An exposed glutamate, followed along its strand by a lysine, an arginine and another lysine, marks this site on a YcgL domain-containing protein from Gammaproteobacteria. The binder is an antibody Fv. All structures and binding effects here are computed, not measured.

Target sequence: MYIFSVTAKTRHDIEGFSKGQEVPFIVYINFKDLYGAEKLCQIFVIKEGFYDVVIEKRKLITEKSLQDQSLVEKDKALQEALKTGYTIQLFSRH

Starting binder: VH: QVQLVQSGAEVKKPGASVKVSCKASGYKFKDDDIHWVRQAPGQGLEWMGYIRSYSGRTKYNEKFKGKATMTSDTSASTAYMELSSLRSDDTAVYYCARSTKWDFHTMEYWGQGTTVTVSS VL: DIVMTQSPSTLSASVGDRVTITCKASQSSIFFPAWYQQKPGKAPKLLISDASKLQSGVPSRFSGSGSGTEFTLTISSLQPDDFATYFCQQSFNARATFGQGTKLEIK

The predicted pose of the binder on its target:
């Protein structure tokens, strides 16, 4: 599982952001390869209506770490990504 | 051995500007971030912003927008921070620090700091 | 932005004591904080990344833990070299935030 801190510009007005404004994301990609995960991250953010996608930082969650019930129970976005393959967590309130 | 070496101490008058350099050695500038961190006398650490050394992408703490300008020269493996319109409360030690594309802005390597003193 | 609230601001302790410093984030993130040690006149030194990952060359008496919004730095048996100021740091929205610092003083 790869997790990305991402910045991209919105094509449209959305809650908390005007057209062309930079929007922060946390993107979870359940994929084994970093290069593939980065490409999927860009594709999914673009499909959600954004452009100029910048991956700011990366974190690897290992299979061993995913066995930690306290980590998984506390993160609904992680749970969703384990089920569906990805999660985009838009951060609009800061 | 990875090192960040900063330019020497500066004494400036109010209204002047100063440009602090941060030269990397022991590695090539690539996709890493160079952060600037301020510490006023007797105070804590205050993040000013970063420049991504290869692309030149910047992110500023809103407090320092318009005060600080961050640039880089990739061929010289050197990052710069310029402070404009200096005031006495800009007196501080200014650090550069490096983070990689991994870990969320974890600053693994730090420069020795540059003391900027602003006095009339 | 994430606000990092560090406690206590000052801690007095003796050599051999177990000490704990707490850092609370204003919101949770999967990107866990780092811990730094700073001695007077010196640059900060990274001790711990990702809440609990000990940096190379850092003594094993240092440990970090936590998740969600609350994180701790623990020194299991305080040594004379450990009297310093400690900062937590977390990043969100491509911005970094330091806690206000904890000065660890000899009792």
């Amino acid at each position: 599982m790869y997790i990305f801190s991402v910045t991209a510009k919105t094509r449209h007005d959305i809650e908390g952001f005007s057209k062309g404004q930079e929007v922060p994301f946390i993107v979870y990609i359940n994929f084994k390869d970093l290069y593939g995960a980065e490409k999927l991250c860009q594709i999914f953010v673009i499909k959600e209506g954004f452009y100029d996608v910048v991956i700011e930082k990366r974190k690897l969650i290992t299979e061993k770490s995913l066995q930690d019930q306290s980590l998984v129970e506390k993160d609904k976005a992680l749970q969703e990504a384990l089920k569906t393959g990805y999660t985009i967590q838009l951060f609009s309130r800061h | 051995q990875v090192q960040l070496v900063q330019s020497g101490a500066e004494v400036k008058k109010p209204g002047a500007s100063v440009k602090v350099s941060c030269k990397a050695s022991g590695y090539k500038f690539k996709d890493d971030d160079i952060h600037w961190v301020r510490q006023a006398p007797g105070q804590g650490l205050e993040w000013m912003g970063y420049i991504r050394s290869y692309s030149g992408r910047t992110k500023y703490n809103e407090k320092f927008k318009g005060k600080a300008t961050m640039t880089s020269d990739t061929s010289a493996s050197t990052a710069y921070m310029e402070l404009s319109s200096l005031r006495s409360d800009d007196t501080a030690v200014y650090y550069c620090a490096r983070s990689t594309k991994w870990d969320f802005h974890t600053m693994e390597y730090w420069g020795q700091g540059t003391t900027v003193t602003v006095s009339s | 932005d994430i606000v990092m609230t560090q406690s206590p601001s000052t801690l007095s302790a003796s050599v051999g004591d177990r000490v704990t410093i707490t850092c609370k984030a204003s919101q949770s993130s999967i990107f866990f904080p780092a811990w730094y040690q700073q001695k007077p006149g010196k640059a900060p030194k990274l001790l711990i990344s990702d809440a609990s990952k000990l940096q190379s060359g850092v003594p094993s008496r240092f440990s970090g833990s936590g998740s969600g919004t609350e994180f701790t730095l623990t020194i299991s048996s305080l040594q004379p070299d450990d009297f310093a100021t400690y900062f937590c740091q977390q990043s969100f929205n491509a911005r970094a935030t330091f806690g206000q610092g904890t000065k660890l003083e000899i009792k």

Binder residues are labelled HC (heavy chain) or LC (light chain) and numbered sequentially along each chain; unlabelled residues are the target's. Each variant is compared with the parent sequence, the best design so far.

The first variant puts tyrosine in place of HC Lys59 and glutamate in place of both HC Phe104 and LC Phe31. The old residues respectively pair with Glu22, touch Lys57, and cover Ile3, Phe4, Ser5, Ile26 and Lys59. The target is predicted to find this an essentially unchanged partner, so the parent sequence stays. The tyrosine meets Thr7 and Glu22, the HC Glu104 backbone bonds to Lys57, and LC Glu31 has no steady partner. The pose shifts, and new contacts may offset the losses.

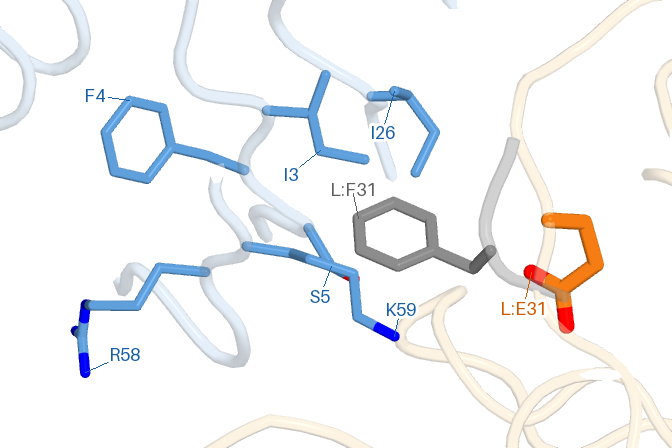
Glutamate in place of LC Phe31 near Ile3, Phe4 and Ile26, with the old side chain gray, the new one orange and target residues blue. Throughout, dashed lines are the polar contacts of just the one model drawn; the text counts only contacts that most of the models share.

Next comes leucine in place of HC Phe104, which rests against Lys57. The modelled complex appears about as stable as before, and the edit is dropped. Leucine only grazes Lys57 and Arg58, suggesting that the ring adds little.

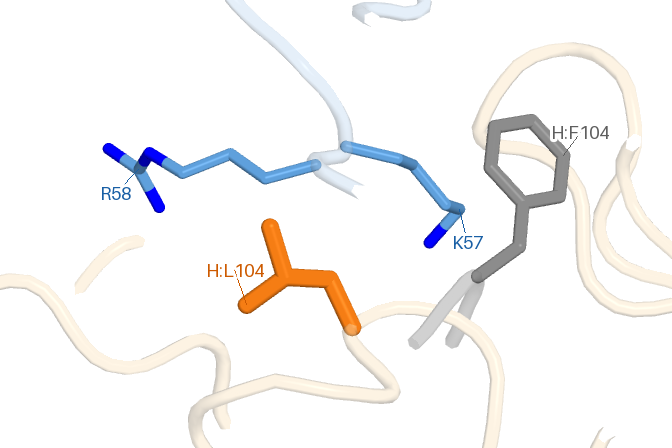
Leucine in place of HC Phe104 near Lys57 and Arg58, with the old binder laid onto the new pose.

Threonine in place of HC Trp102 removes a ring lying against Tyr2, Leu34 and Arg58. This form is expected to grip about as tightly, and is not kept. Threonine hardly reaches Arg58, but LC Phe31 now leans on that arginine, perhaps compensating.

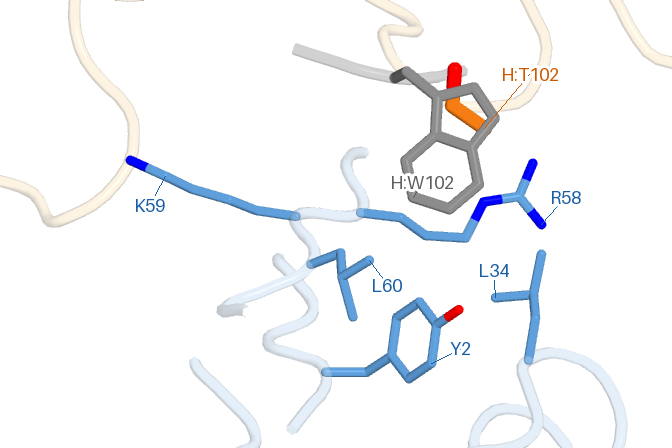
Threonine in place of HC Trp102, near Tyr2, Leu34 and Arg58.

Serine in place of HC Lys59, glutamate in place of HC Lys101 and tyrosine in place of LC Asp50 alter three charges. HC Lys101 lies against the like-charged Arg58, while the other two form salt bridges with Glu22 and Lys59 respectively. The variant is predicted to engage far less strongly than the parent sequence. No reliable pose emerges, so blaming the two salt bridges is conjecture.

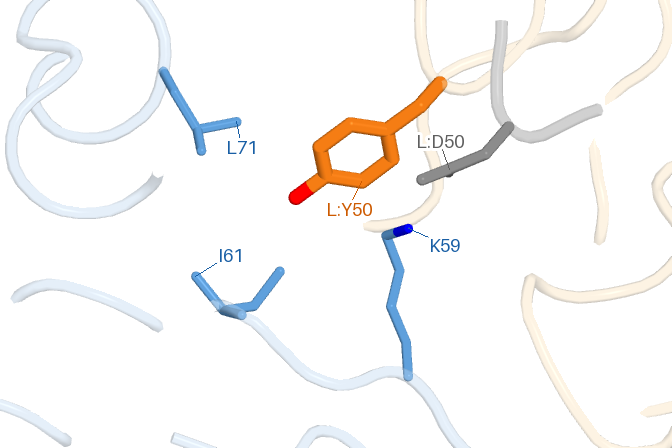
Tyrosine in place of LC Asp50, near target Lys59, Ile61 and Leu71.

Another variant has leucine in place of both HC Thr106 and LC Ile30, plus isoleucine in place of LC Asn93. HC Thr106 has no steady contact, LC Ile30 touches Ile3 and bonds to Lys59 through its backbone, and LC Asn93 touches Pro24. By the model's reckoning this is a stronger binder, and it becomes the parent sequence. LC Leu30 adds Ile61 and Leu71, LC Ile93 adds Phe91, and HC Leu106 stays out of contact. Broader hydrophobic burial is a plausible reason, though no single edit can claim it.

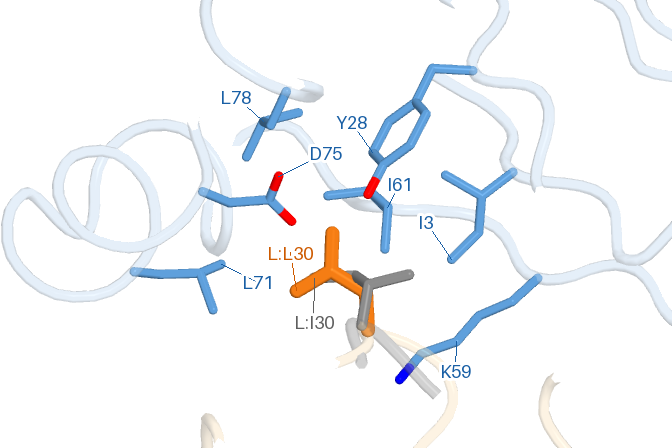
Leucine in place of LC Ile30, near Ile3, Ile61 and Leu71.

Now take aspartate in place of HC Trp102, glutamate in place of HC Asp103 and serine in place of LC Leu30. The old residues touch Arg58, pair with Lys57, and nestle among Ile3, Ile61 and Leu71, in that order. With these edits, predicted binding is weaker. The pose shifts, both acids only brush the basic strand, and serine hydrogen-bonds to Tyr28 and Asp75. Those bonds apparently fail to repay the lost packing.

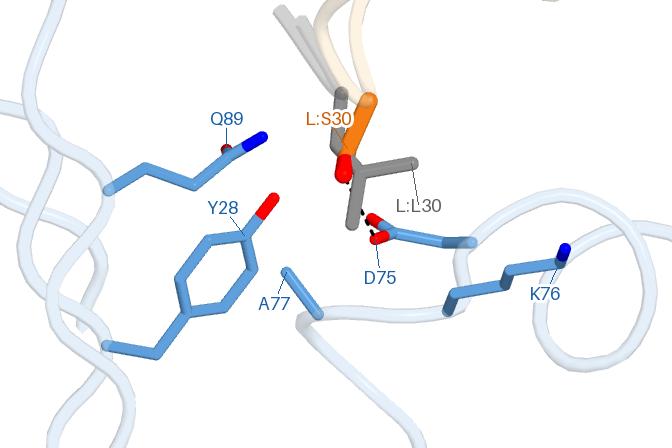
Serine in place of LC Leu30 near Tyr28 and Asp75, with the old binder laid onto the new pose.

The next edits are threonine in place of HC Arg52, leucine in place of LC Phe32 and tyrosine in place of LC Phe92. The arginine pairs with Glu56, LC Phe32 skims Lys59, and LC Phe92 contacts Ile26 and Phe91 while its backbone bonds to Ser5. The target is expected to find this a far looser partner. The model cannot place it with confidence, leaving the cause open.

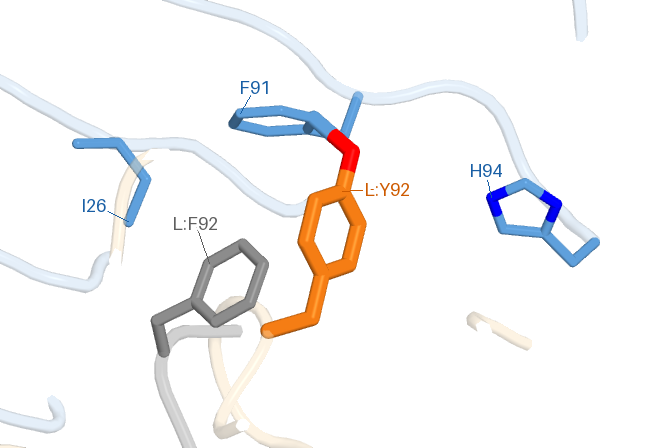
Tyrosine in place of LC Phe92, near Ile26, Phe91 and His94.

Threonine in place of HC Arg52 returns, with isoleucine in place of LC Ser29, which grazes Ile26, and serine in place of LC Ile93, which touches Pro24 and Phe91. The computed complex appears less stable. In a shifted pose, the threonine and new isoleucine lack steady contacts, and serine scarcely meets Phe91. Lost packing and the lost Glu56 salt bridge may both contribute.

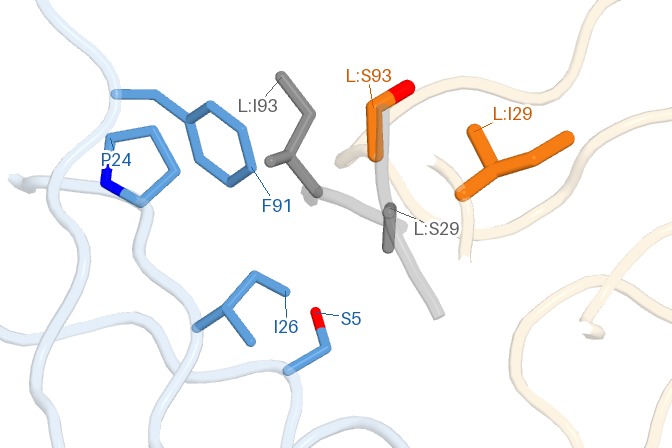
Serine in place of LC Ile93 and isoleucine in place of LC Ser29, near Pro24, Ile26 and Phe91.

Tyrosine in place of HC His105 changes a residue with no lasting target contact. This form is predicted to grip more tightly, and it becomes the parent sequence. Tyrosine hydrogen-bonds to Glu56 and lies against both Glu56 and Lys57. Its longer reach and hydroxyl donor probably suit the glutamate well enough to outweigh the salt bridge that HC Arg52 gives up.

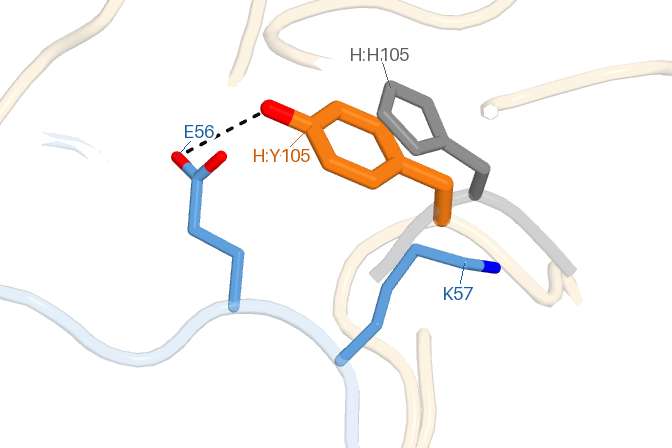
Tyrosine in place of HC His105, near Glu56 and Lys57.

Consider tyrosine in place of both HC Lys101 and LC Phe92, with glutamine in place of HC Asp103. The lysine's backbone bonds to Arg58, the phenylalanine contacts Ser5, Ile26 and Phe91, and the aspartate pairs with Lys57. In the model, the variant engages far less strongly. There is no trustworthy pose to inspect, though removing the charge opposite Lys57 is one possible cause.

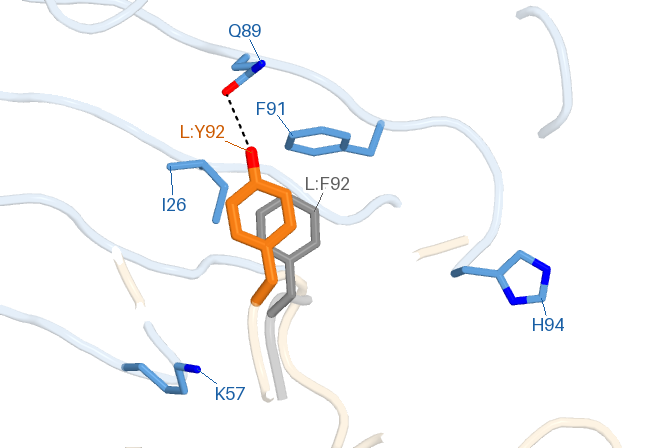
Tyrosine in place of LC Phe92, near Ile26, Gln89 and Phe91.

Arginine in place of HC Tyr105 exchanges the ring on Glu56 and Lys57 for a positive charge. The model rates this a far weaker binder. Arginine finds no steady partner, and HC Asp103 loses its salt bridge to Lys57. An opposite charge near Glu56 is not enough, perhaps because Lys57 next door repels it.

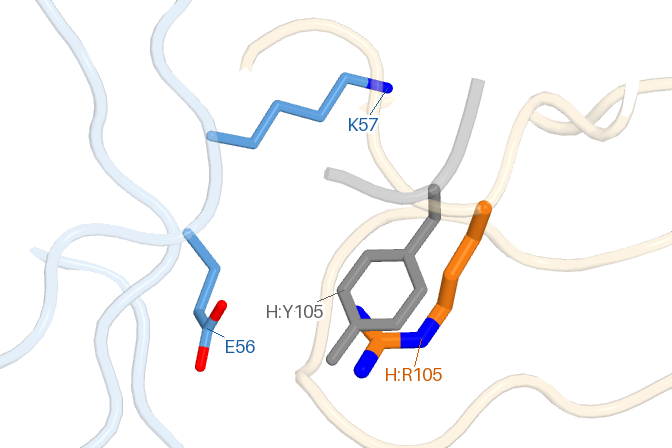
Arginine in place of HC Tyr105, near Glu56 and Lys57.

A further variant carries aspartate in place of HC Trp102, glycine in place of HC Asp103 and serine in place of LC Ile93. The tryptophan covers Leu34 and Arg58, the old aspartate pairs with Lys57, and the isoleucine touches Pro24 and Phe91. So edited, the binder is predicted to bind far less strongly. The pose shifts: HC Asp102 pairs with Arg58, glycine only grazes it, and serine retains just Phe91. The new pairing seemingly cannot replace the lost packing and a lost backbone bond between HC Phe104 and Glu56.

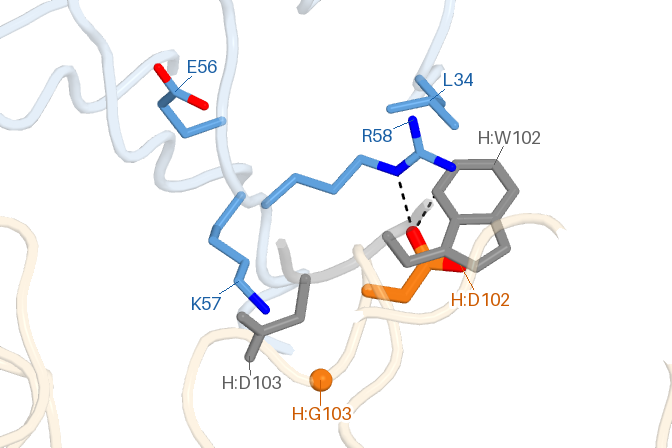
Aspartate in place of HC Trp102 and glycine in place of HC Asp103, near Leu34, Lys57 and Arg58.

Tyrosine in place of HC Lys101 now joins leucine in place of HC Phe104 and lysine in place of LC Leu30. The old backbones bond to Arg58, Glu56 and Lys59 respectively, and LC Leu30 also touches Ile3, Ile61 and Leu71. The target is predicted to find this a tighter partner, and all three edits enter the parent sequence. The backbone bonds persist. HC Tyr101 lies along Arg58 and hydrogen-bonds to it and Glu38, while LC Lys30 trades hydrophobic contacts for a salt bridge with Asp75. Removing a positive charge near Arg58 and adding one near Asp75 plausibly helps, but the contributions cannot be separated.

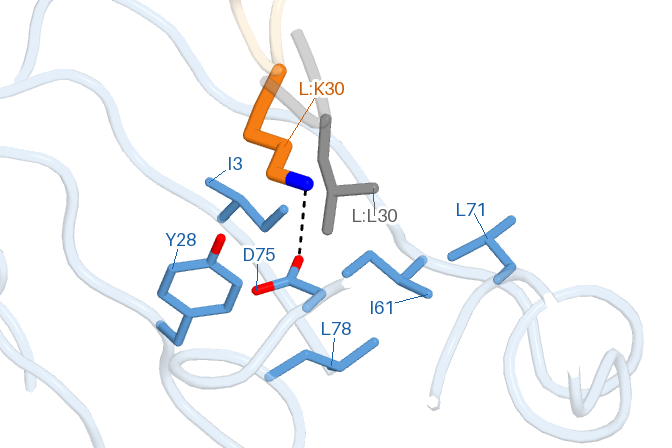
Lysine in place of LC Leu30, near Ile3, Leu71 and Asp75.

Next are aspartate in place of HC Trp102, phenylalanine in place of HC Leu104 and glutamate in place of LC Ala94. The tryptophan covers Tyr2, Leu34 and Arg58, the leucine rests on Glu56, and the alanine skims Thr7 and Glu56. The modelled complex appears less stable. Aspartate keeps only a backbone bond to Arg58, phenylalanine mimics leucine, and glutamate pairs with Arg93 but approaches Glu22. Lost ring packing and repulsion between acids are both candidates.

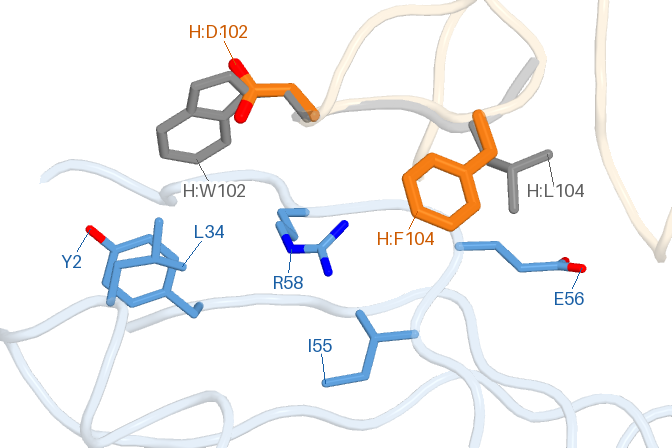
Aspartate in place of HC Trp102 and phenylalanine in place of HC Leu104, near Tyr2, Leu34, Glu56 and Arg58.

Glutamine in place of HC Asp103 comes with leucine in place of LC Lys30 and tyrosine in place of LC Phe92. The first two old residues pair with Lys57 and Asp75; the third now has no steady contact. This form is expected to grip far less tightly. Glutamine loses touch, leucine regains its hydrophobic patch, and tyrosine meets Ile26. Losing both salt bridges is a likely reason, although the tyrosine may share the blame.

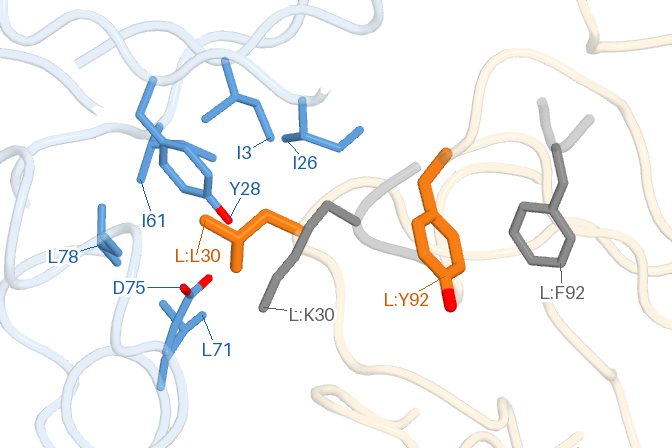
Leucine in place of LC Lys30 and tyrosine in place of LC Phe92, near Ile3, Ile26 and Asp75.

Asparagine in place of HC Tyr105 shortens a residue that lies against Glu56 and hydrogen-bonds to it. The variant is predicted to engage far less strongly. No dependable pose results, but asparagine is probably too short to do the tyrosine's work.

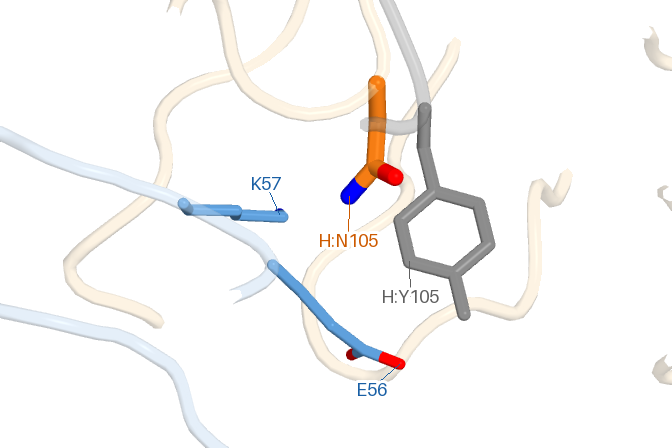
Asparagine in place of HC Tyr105 near Glu56 and Lys57, with the variant laid onto the earlier design's pose.

Another combination is tyrosine in place of HC Lys59, histidine in place of HC Trp102 and leucine in place of LC Gln27. The lysine pairs with Glu22, the tryptophan covers Tyr2, Leu34 and Arg58, and the glutamine brushes His94. By the model's reckoning this is a far weaker binder. Tyrosine touches Glu22 without a salt bridge, histidine keeps only the backbone bond to Arg58, and leucine has no steady contact. The losses of charge pairing and packing may add up.

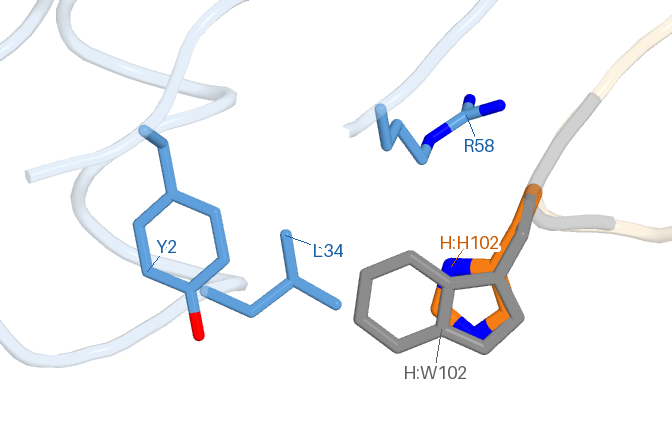
Histidine in place of HC Trp102, near Tyr2, Leu34 and Arg58.

The best design carries HC Tyr101, HC Leu104, HC Tyr105, HC Leu106, LC Lys30 and LC Ile93. It is predicted to bind far better than the starting binder, with moderate confidence in the modelled interface.

Final binder: VH: QVQLVQSGAEVKKPGASVKVSCKASGYKFKDDDIHWVRQAPGQGLEWMGYIRSYSGRTKYNEKFKGKATMTSDTSASTAYMELSSLRSDDTAVYYCARSTYWDLYLMEYWGQGTTVTVSS VL: DIVMTQSPSTLSASVGDRVTITCKASQSSKFFPAWYQQKPGKAPKLLISDASKLQSGVPSRFSGSGSGTEFTLTISSLQPDDFATYFCQQSFIARATFGQGTKLEIK

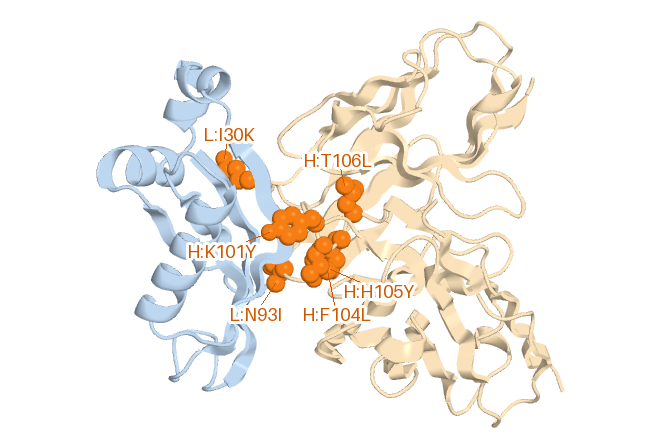
The whole final complex, with the target pale blue, the binder pale orange and side chains that differ from the start as orange spheres.

The predictions favor a binder that follows the strand from Glu56 to Lys59 with backbone hydrogen bonds and matching side chains. The clearest preference, isolated by single edits, is HC Tyr105 against Glu56, where histidine does worse and arginine or asparagine far worse. Combined edits suggest HC Asp103 for Lys57, HC Tyr101 for Glu38 and Arg58, LC Lys30 for Asp75, and hydrophobic LC Ile93 on Pro24. Around them, HC Arg57 and HC Lys59 pair with Glu22, and LC Asp50 with target Lys59.

HC position 104 accepts leucine or phenylalanine. LC Phe31 covers a broad patch, although one shifted variant manages without it. HC Trp102 is dispensable in the starting binder, yet every later combination replacing it fares worse, so the ring is the safer choice. The predictions also discourage combinations that strip several salt bridges, put serine at LC position 93, or include HC Thr52 or LC Tyr92, though none of these edits is tested alone.